# Varying a minibinder against a PilZ domain-containing protein

The binder covered a surface made mostly of β-strands on a PilZ domain-containing protein from Nitrospirota. Exposed hydrophobic side chains lay there among charged ones, next to an arginine-rich loop.

Target sequence: MRHLHCPTCGTPFVRVTAQEGTMERLLNRVNVFPFRCQLCTARFHAFWTGSPNGTQAVDRRQYKRLPTSLRAQLLADNAVRTNNRVTDISMAGCTLEGATALPRGTFLELRITPVSDEEEIKVDTAMICSLRPDSTGVRFLEFHANEKQRLSRLVLSLLVGQSVHPNPYS

Starting binder, 64 residues: MKILTKEELLDRLKKRLYEKYKGGKYKKLLKKQLKDLIKNWDEHVENADDWDSNPFFDIFFDLF

A model of the two together, with the target as the first chain:
């Protein structure tokens, strides 16, 4: 089966996203759909004739959440506030095990530890977005220098290690 | 404890946009997205409950 590739970074790990506005709905009539690259985060339009898993609706999520068990430190004012297990991750954010007392919209710094023997991945600014009784969702906003690329290598390793088949609908 | 404010983050975004595009030569779409994010911040935060579904926060990835 042909694989759609990101025009920016070449990866086949791309995901169809919801149409935004009248122009994109019009493009659907000629089989042009919006996609989000799962590694470089580019949003692009591409011609695609594949079936979206039969008749299933397009998932609102632009990024596939990848199960994992990593550790992250949450920091404010250069002090570690908490240390949490990361239960899933993508280029856009992660889910932390445990509830938080911090309100939605609060900014913090994250340090994510990949597999052993590697330096922490530094997220300069993350935002608390999702508050659940047993979990906290955070969105990544700013990365130091090369940290976005380091995160993309981690995300790629999870995609490959979990045998995720490139399919823009899953 | 010092908590970063919305205004401070948005000011950093504006500075990064200026730096990347040398005083305002940037894509019209990115400029519109930034204006919308600034104007409607609280709505975008409320719609970020599913943290990976709101594309307007992706402007950060274009600038950093």

The binder's three helices lay against target F107, M127 and L141, while the acidic loop between helices 2 and 3 faced target R60, R61 and R65. All structures and binding outcomes here were computed, not measured. Each variant was made from the parent sequence, meaning the best design up to that point, and compared with it.

## 1. E46Q

Modeling suggested that, upon E46Q, the binder retained about the same affinity. This helix 2 residue hydrogen-bonded to target R104 through its backbone both before and after the mutation, which probably explains why the charge was dispensable. The parent sequence kept E46.

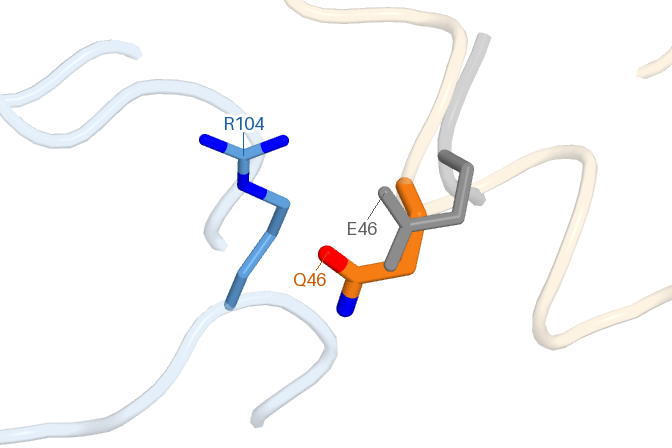
E46Q beside target R104, with the old side chain in gray, the new one in orange and target residues in blue. In every panel, a dashed line is a polar contact in that particular model; the text counts only contacts that most of the models share.

## 2. V45Q + D50T + F61L

What V45Q + D50T + F61L did was reduce predicted binding. Binder V45 had rested on target R104 and M127, binder D50 had paired with the loop arginines, and binder F61 had touched target T41, A92, F143 and K148. The variant could not be placed reliably, and no mutation could be singled out. None was kept.

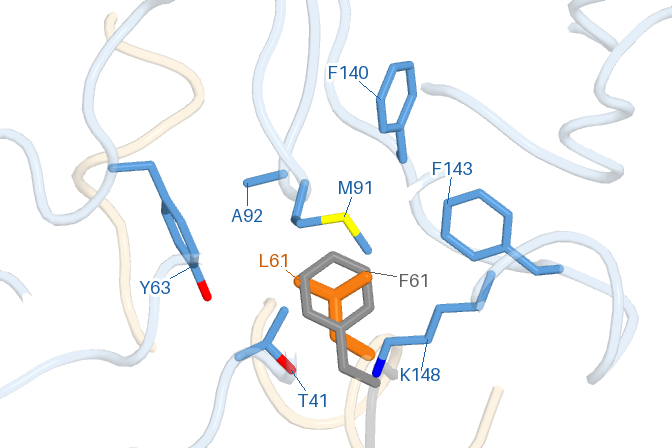
F61L among target residues including T41, A92, F143 and K148.

## 3. F57E

Given F57E, the binder was expected to bind far worse. In helix 3, F57 had covered target M127 and L141. No dependable complex emerged, but a carboxylate would plausibly be costly to bury against these nonpolar side chains. F57 stayed.

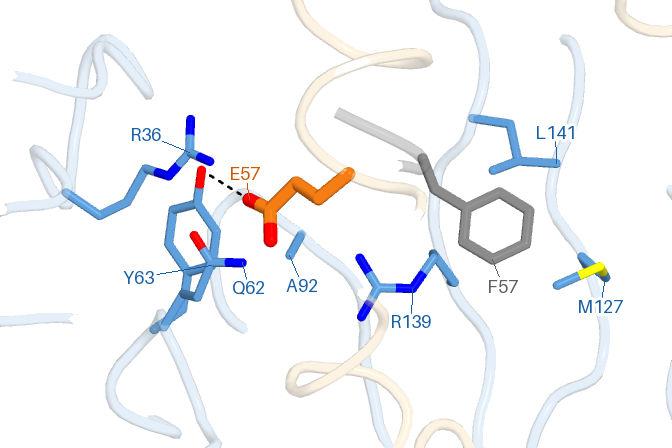
F57E with nearby target residues, including M127, R139 and L141.

## 4. V45Y

Upon V45Y, the binder lost modeled affinity. The compact valine in helix 2 had fitted against target R104 and M127. Tyrosine may have been too large for that space, although the variant's binding geometry was too uncertain to confirm it. Valine was retained.

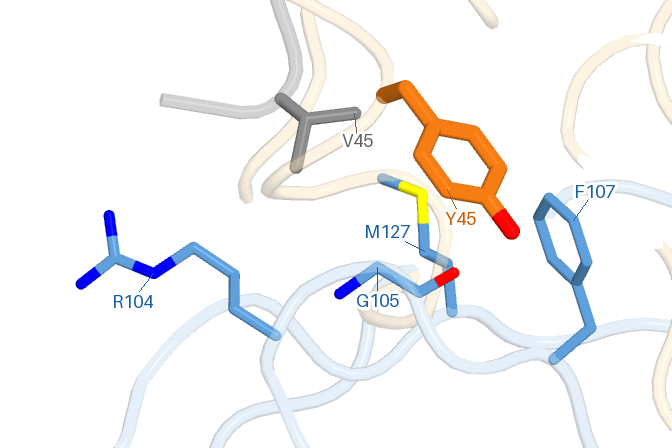
V45Y laid onto the parent's pose, near target R104, G105, F107 and M127.

## 5. F61Q

The effect of F61Q was a large boost in predicted binding. Like phenylalanine, this helix 3 glutamine touched target T41 and A92 and made a backbone hydrogen bond to target K148. It gave up the packing on target F143 but added hydrogen bonds to the target's R139 and F140 backbone, and its own backbone bonded to target T41.

The site apparently held polar groups that an amide could satisfy and a phenyl ring could not. This variant became the parent sequence.

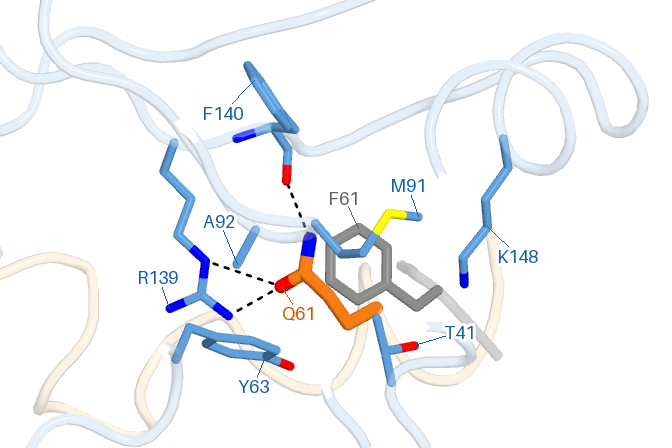
F61Q surrounded by target residues including T41, A92, R139 and F140.

## 6. A48S + D58N + Q61N

With A48S + D58N + Q61N, the binder was predicted to bind worse. Binder S48 exchanged packing on target C129 for a backbone hydrogen bond to target R104. Neutralizing binder D58 removed salt bridges to target R36 and R139, and the shorter binder N61 no longer bonded to target F140 or K148. Any of these losses could have mattered, and the set was dropped.

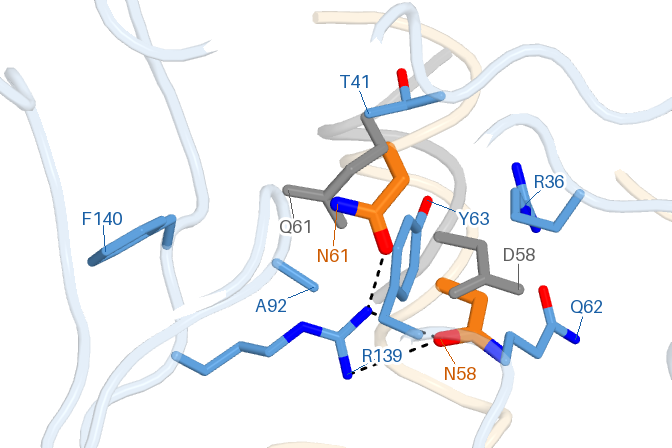
Q61N and D58N near target R36, T41, R139 and F140.

## 7. R12Q + D50Y + Q61W

Modeling suggested that R12Q + D50Y + Q61W cost the binder much of its affinity. The mutations removed the charges that had paired binder R12 with target E142 and binder D50 with target R61 and R65, and replaced the binder's Q61 amide with a bulky indole. No trustworthy pose resulted, and the effects could not be separated. The parent sequence stood.

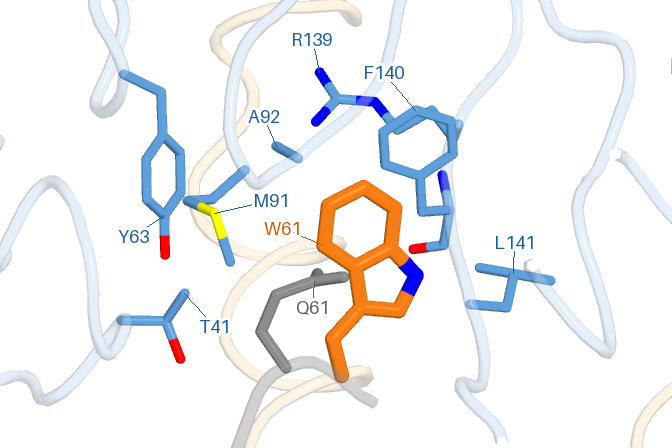
Q61W beside target T41, Y63, R139 and F140.

## 8. D52G + S53L + D58N

What D52G + S53L + D58N did was weaken computed binding. Binder D52 had formed salt bridges with target R61 and R65, whereas glycine only grazed that loop. Binder L53 leaned on target R60, and binder N58 hydrogen-bonded to target R139 without the aspartate's salt bridges. Removing acids opposite so many arginines was a plausible cause. These mutations were not kept.

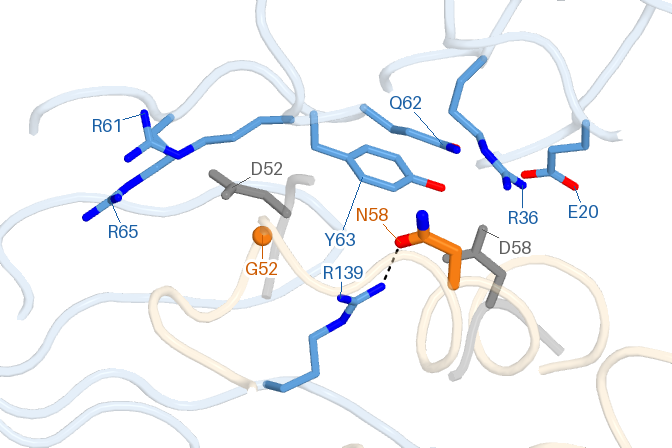
D52G and D58N facing target R36, R61, R65 and R139.

## 9. V45I + A48S + S53Q

Given V45I + A48S + S53Q, the binder was expected to bind less well. Binder I45 kept valine's partners and added target G105, and binder Q53 touched target R61 as serine had. Binder S48, however, scarcely reached target C129, where alanine had packed. These modest changes did not clearly explain the result, and the variant was set aside.

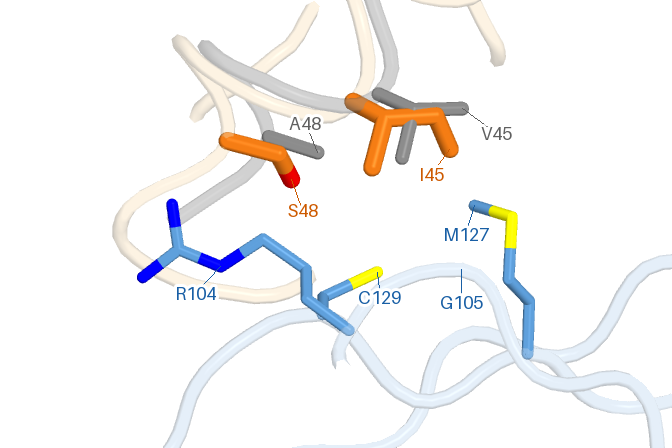
V45I and A48S with target R104, G105, M127 and C129.

## 10. E46K + D58P + F64Q

Upon E46K + D58P + F64Q, modeled affinity fell sharply. Proline removed the binder carboxylate that had paired with target R36 and R139, and may also have distorted helix 3, since it lacks a backbone NH. Binder E46 had bonded to target R104, and the terminal F64 had rested on target E142. The new contacts could not be established, and the parent sequence was unchanged.

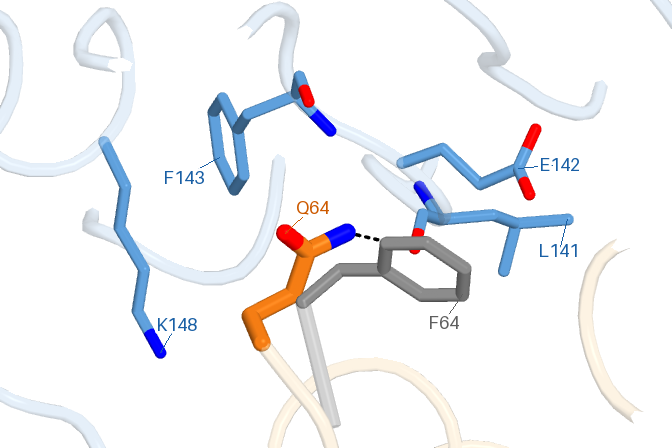
F64Q next to target L141, E142, F143 and K148.

## 11. Y26E + W51Y + L63V

The effect of Y26E + W51Y + L63V was to boost predicted binding. In the binder's loop, tyrosine kept much of tryptophan's packing, including that on target R65, A92, G93, C94 and R139. It also hydrogen-bonded to the target's D88 and G93 backbone, partners well suited to a phenolic hydroxyl.

Binder positions 26 and 63 made no consistent target contact before or after. W51Y was therefore a plausible contributor, but it was not tested alone. All three mutations entered the parent sequence.

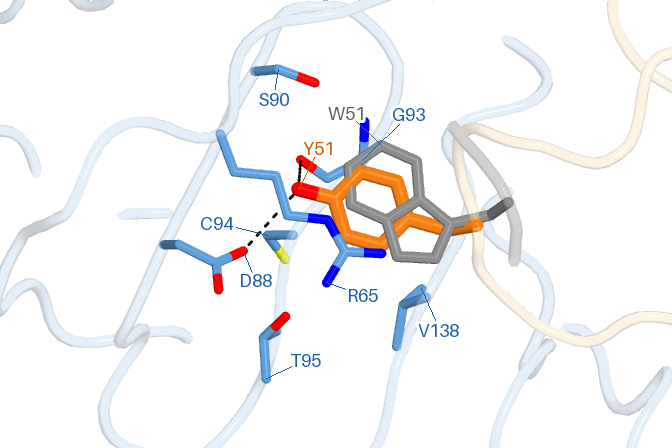
W51Y among target residues including R65, D88, G93 and C94.

## 12. F60W

With F60W, the binder was predicted to bind far worse. Either ring in helix 3 lay against target L141, so the local contact did not explain the drop. Elsewhere, binder V45 lost target M127 and binder Q61 lost its backbone bond to target K148, hinting that the larger ring shifted the fit. F60 was retained.

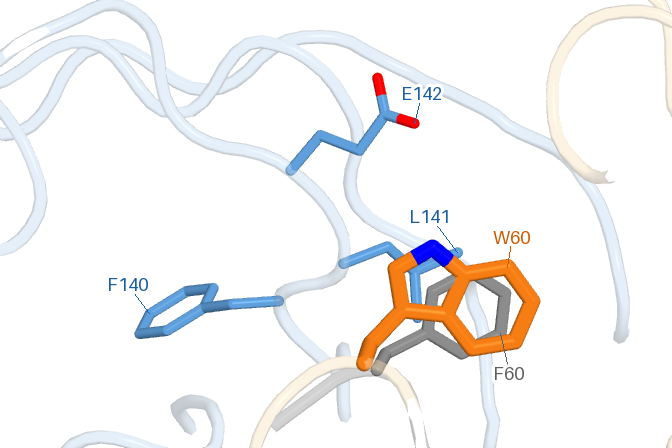
F60W alongside target F140, L141 and E142.

## 13. S53P

Modeling suggested that, upon S53P, the binder gained affinity. Proline still packed against target R60 and R61, though without serine's backbone hydrogen bond. Nearby, binder Y51 gained contact with target C129 and G137, while binder D52 lost its salt bridge to target R61. Proline restricts backbone rotation and may have favored a loop shape that seated the tyrosine more fully. S53P was carried forward.

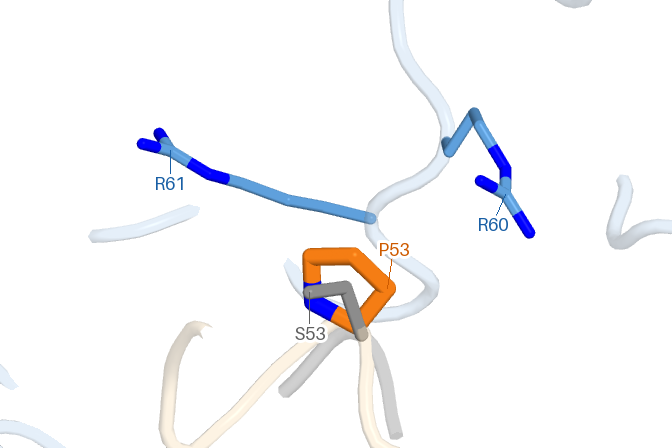
S53P against target R60 and R61.

## 14. W41G

What W41G did was greatly reduce predicted binding. This helix 2 tryptophan had spanned target F107 and M127, and without it the binder had no convincing placement. Glycine removed the hydrophobic cover and may also have destabilized the helix. W41 stayed.

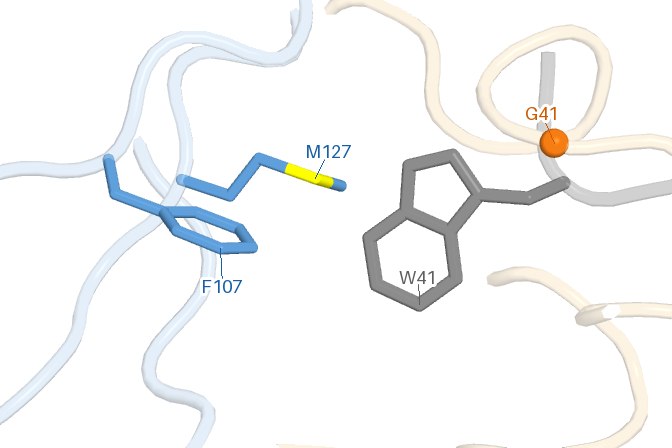
W41G laid onto the parent's pose, beside target F107 and M127.

## 15. Y51D + D52G + D58N

Given Y51D + D52G + D58N, the binder was expected to bind far worse. Binder D51 formed a salt bridge with target R65 but abandoned the strand surface that tyrosine had covered. Binder G52 hardly met the target, and binder N58 kept only a hydrogen bond to target Q62. The new charge pair apparently could not offset these losses, and the variant was discarded.

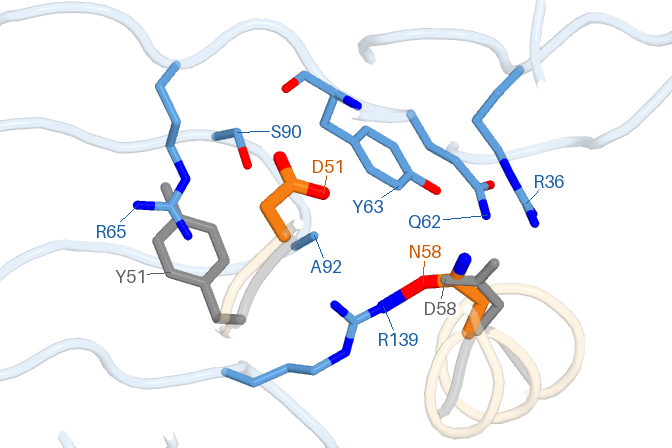
Y51D and D58N near target R36, Q62, R65 and R139.

## 16. Y51P

Upon Y51P, the binder lost modeled affinity. Proline merely brushed target R65, giving up tyrosine's broad packing and its hydrogen bonds to target R65, D88 and R139. As a single mutation, this was more direct evidence that the tyrosine helped anchor the loop. The parent sequence kept Y51.

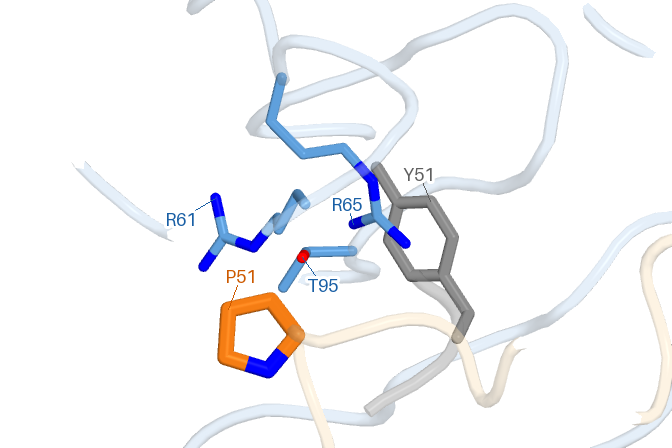
Y51P with the parent binder laid onto the new pose, near target R61, R65 and T95.

## 17. Q61L

The effect of Q61L was a large reduction in computed binding. Leucine found packing on target Y63, A92 and F143 but lost the hydrogen bonds to target T41, R139 and F140. Binder Y51 also lost its bond to target D88. Like the original phenylalanine, leucine seemed unable to make up for missing polar interactions. It was not kept.

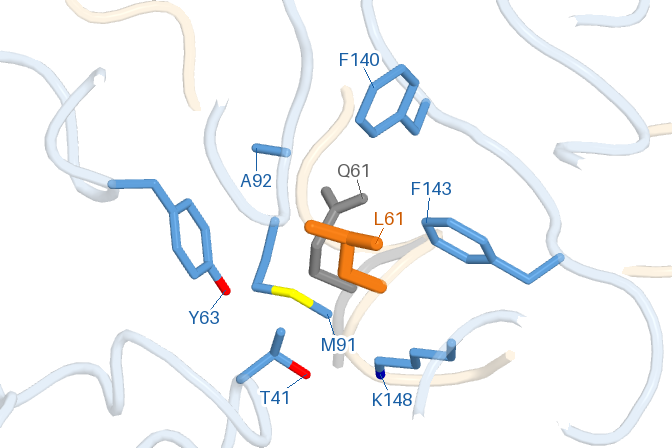
Q61L among target residues including Y63, A92, F140 and F143.

## 18. E46K

With E46K, the binder was predicted to bind about as well as before. Lysine lost the salt bridge that glutamate made with target R104 in this parent sequence, but the backbone hydrogen bond survived. Together with E46Q, this suggested that charge mattered little here. E46 remained.

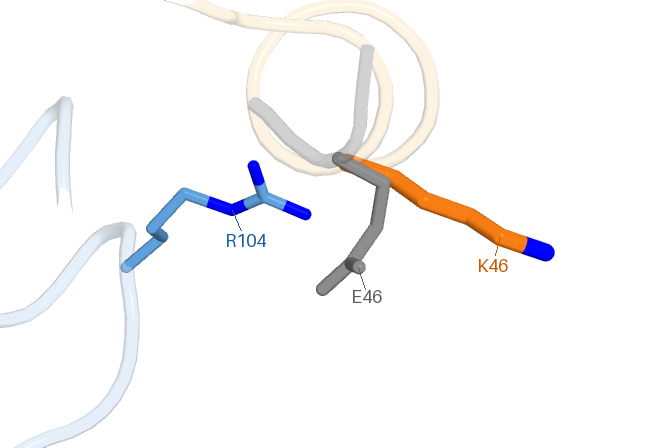
E46K beside target R104.

## 19. Q61S

Modeling suggested that, upon Q61S, the binder lost affinity. Serine preserved hydrogen bonds to target T41, R139 and K148, but lost the bond to the target's F140 backbone and the packing on target T41 and A92. As the asparagine variant had hinted, the site seemed to require reach as well as polarity. Glutamine stayed.

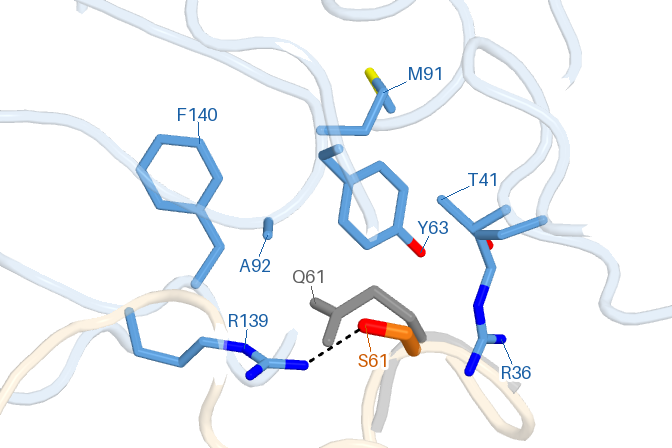
Q61S near target T41, A92, R139 and F140.

## The best design and what the target wants

Variant 13 ranked best overall, with far better predicted binding than the start. It carried Y26E + W51Y + S53P + F61Q + L63V.

Final binder: MKILTKEELLDRLKKRLYEKYKGGKEKKLLKKQLKDLIKNWDEHVENADDYDPNPFFDIFQDVF

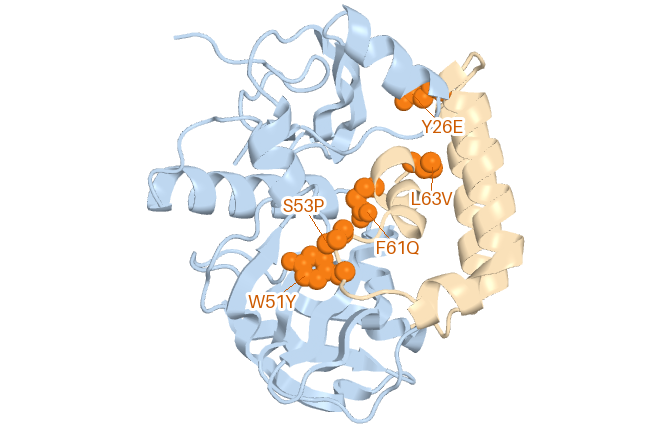
The final complex, with the target in pale blue, the binder in pale orange and side chains that differ from the start as orange spheres.

The predictions favored hydrophobic cover over target F107, M127 and L141, supplied by binder W41, V45, F57 and F60. They also favored side chains that both packed and hydrogen-bonded: glutamine at binder position 61, reaching the target's R139 and F140 backbone, and tyrosine at binder position 51, reaching target D88. Proline suited binder position 53. Aspartates at binder positions 50, 52 and 58 appeared to complement the target's arginines, although they were changed only alongside other mutations. Binder position 46 tolerated an acid, an amide or a base.

The binder changes to avoid, according to the predictions, were extra bulk at 45 or 60, an acid at 57, loss of the aromatic ring at 41 or 51, and a nonpolar or shorter side chain at 61.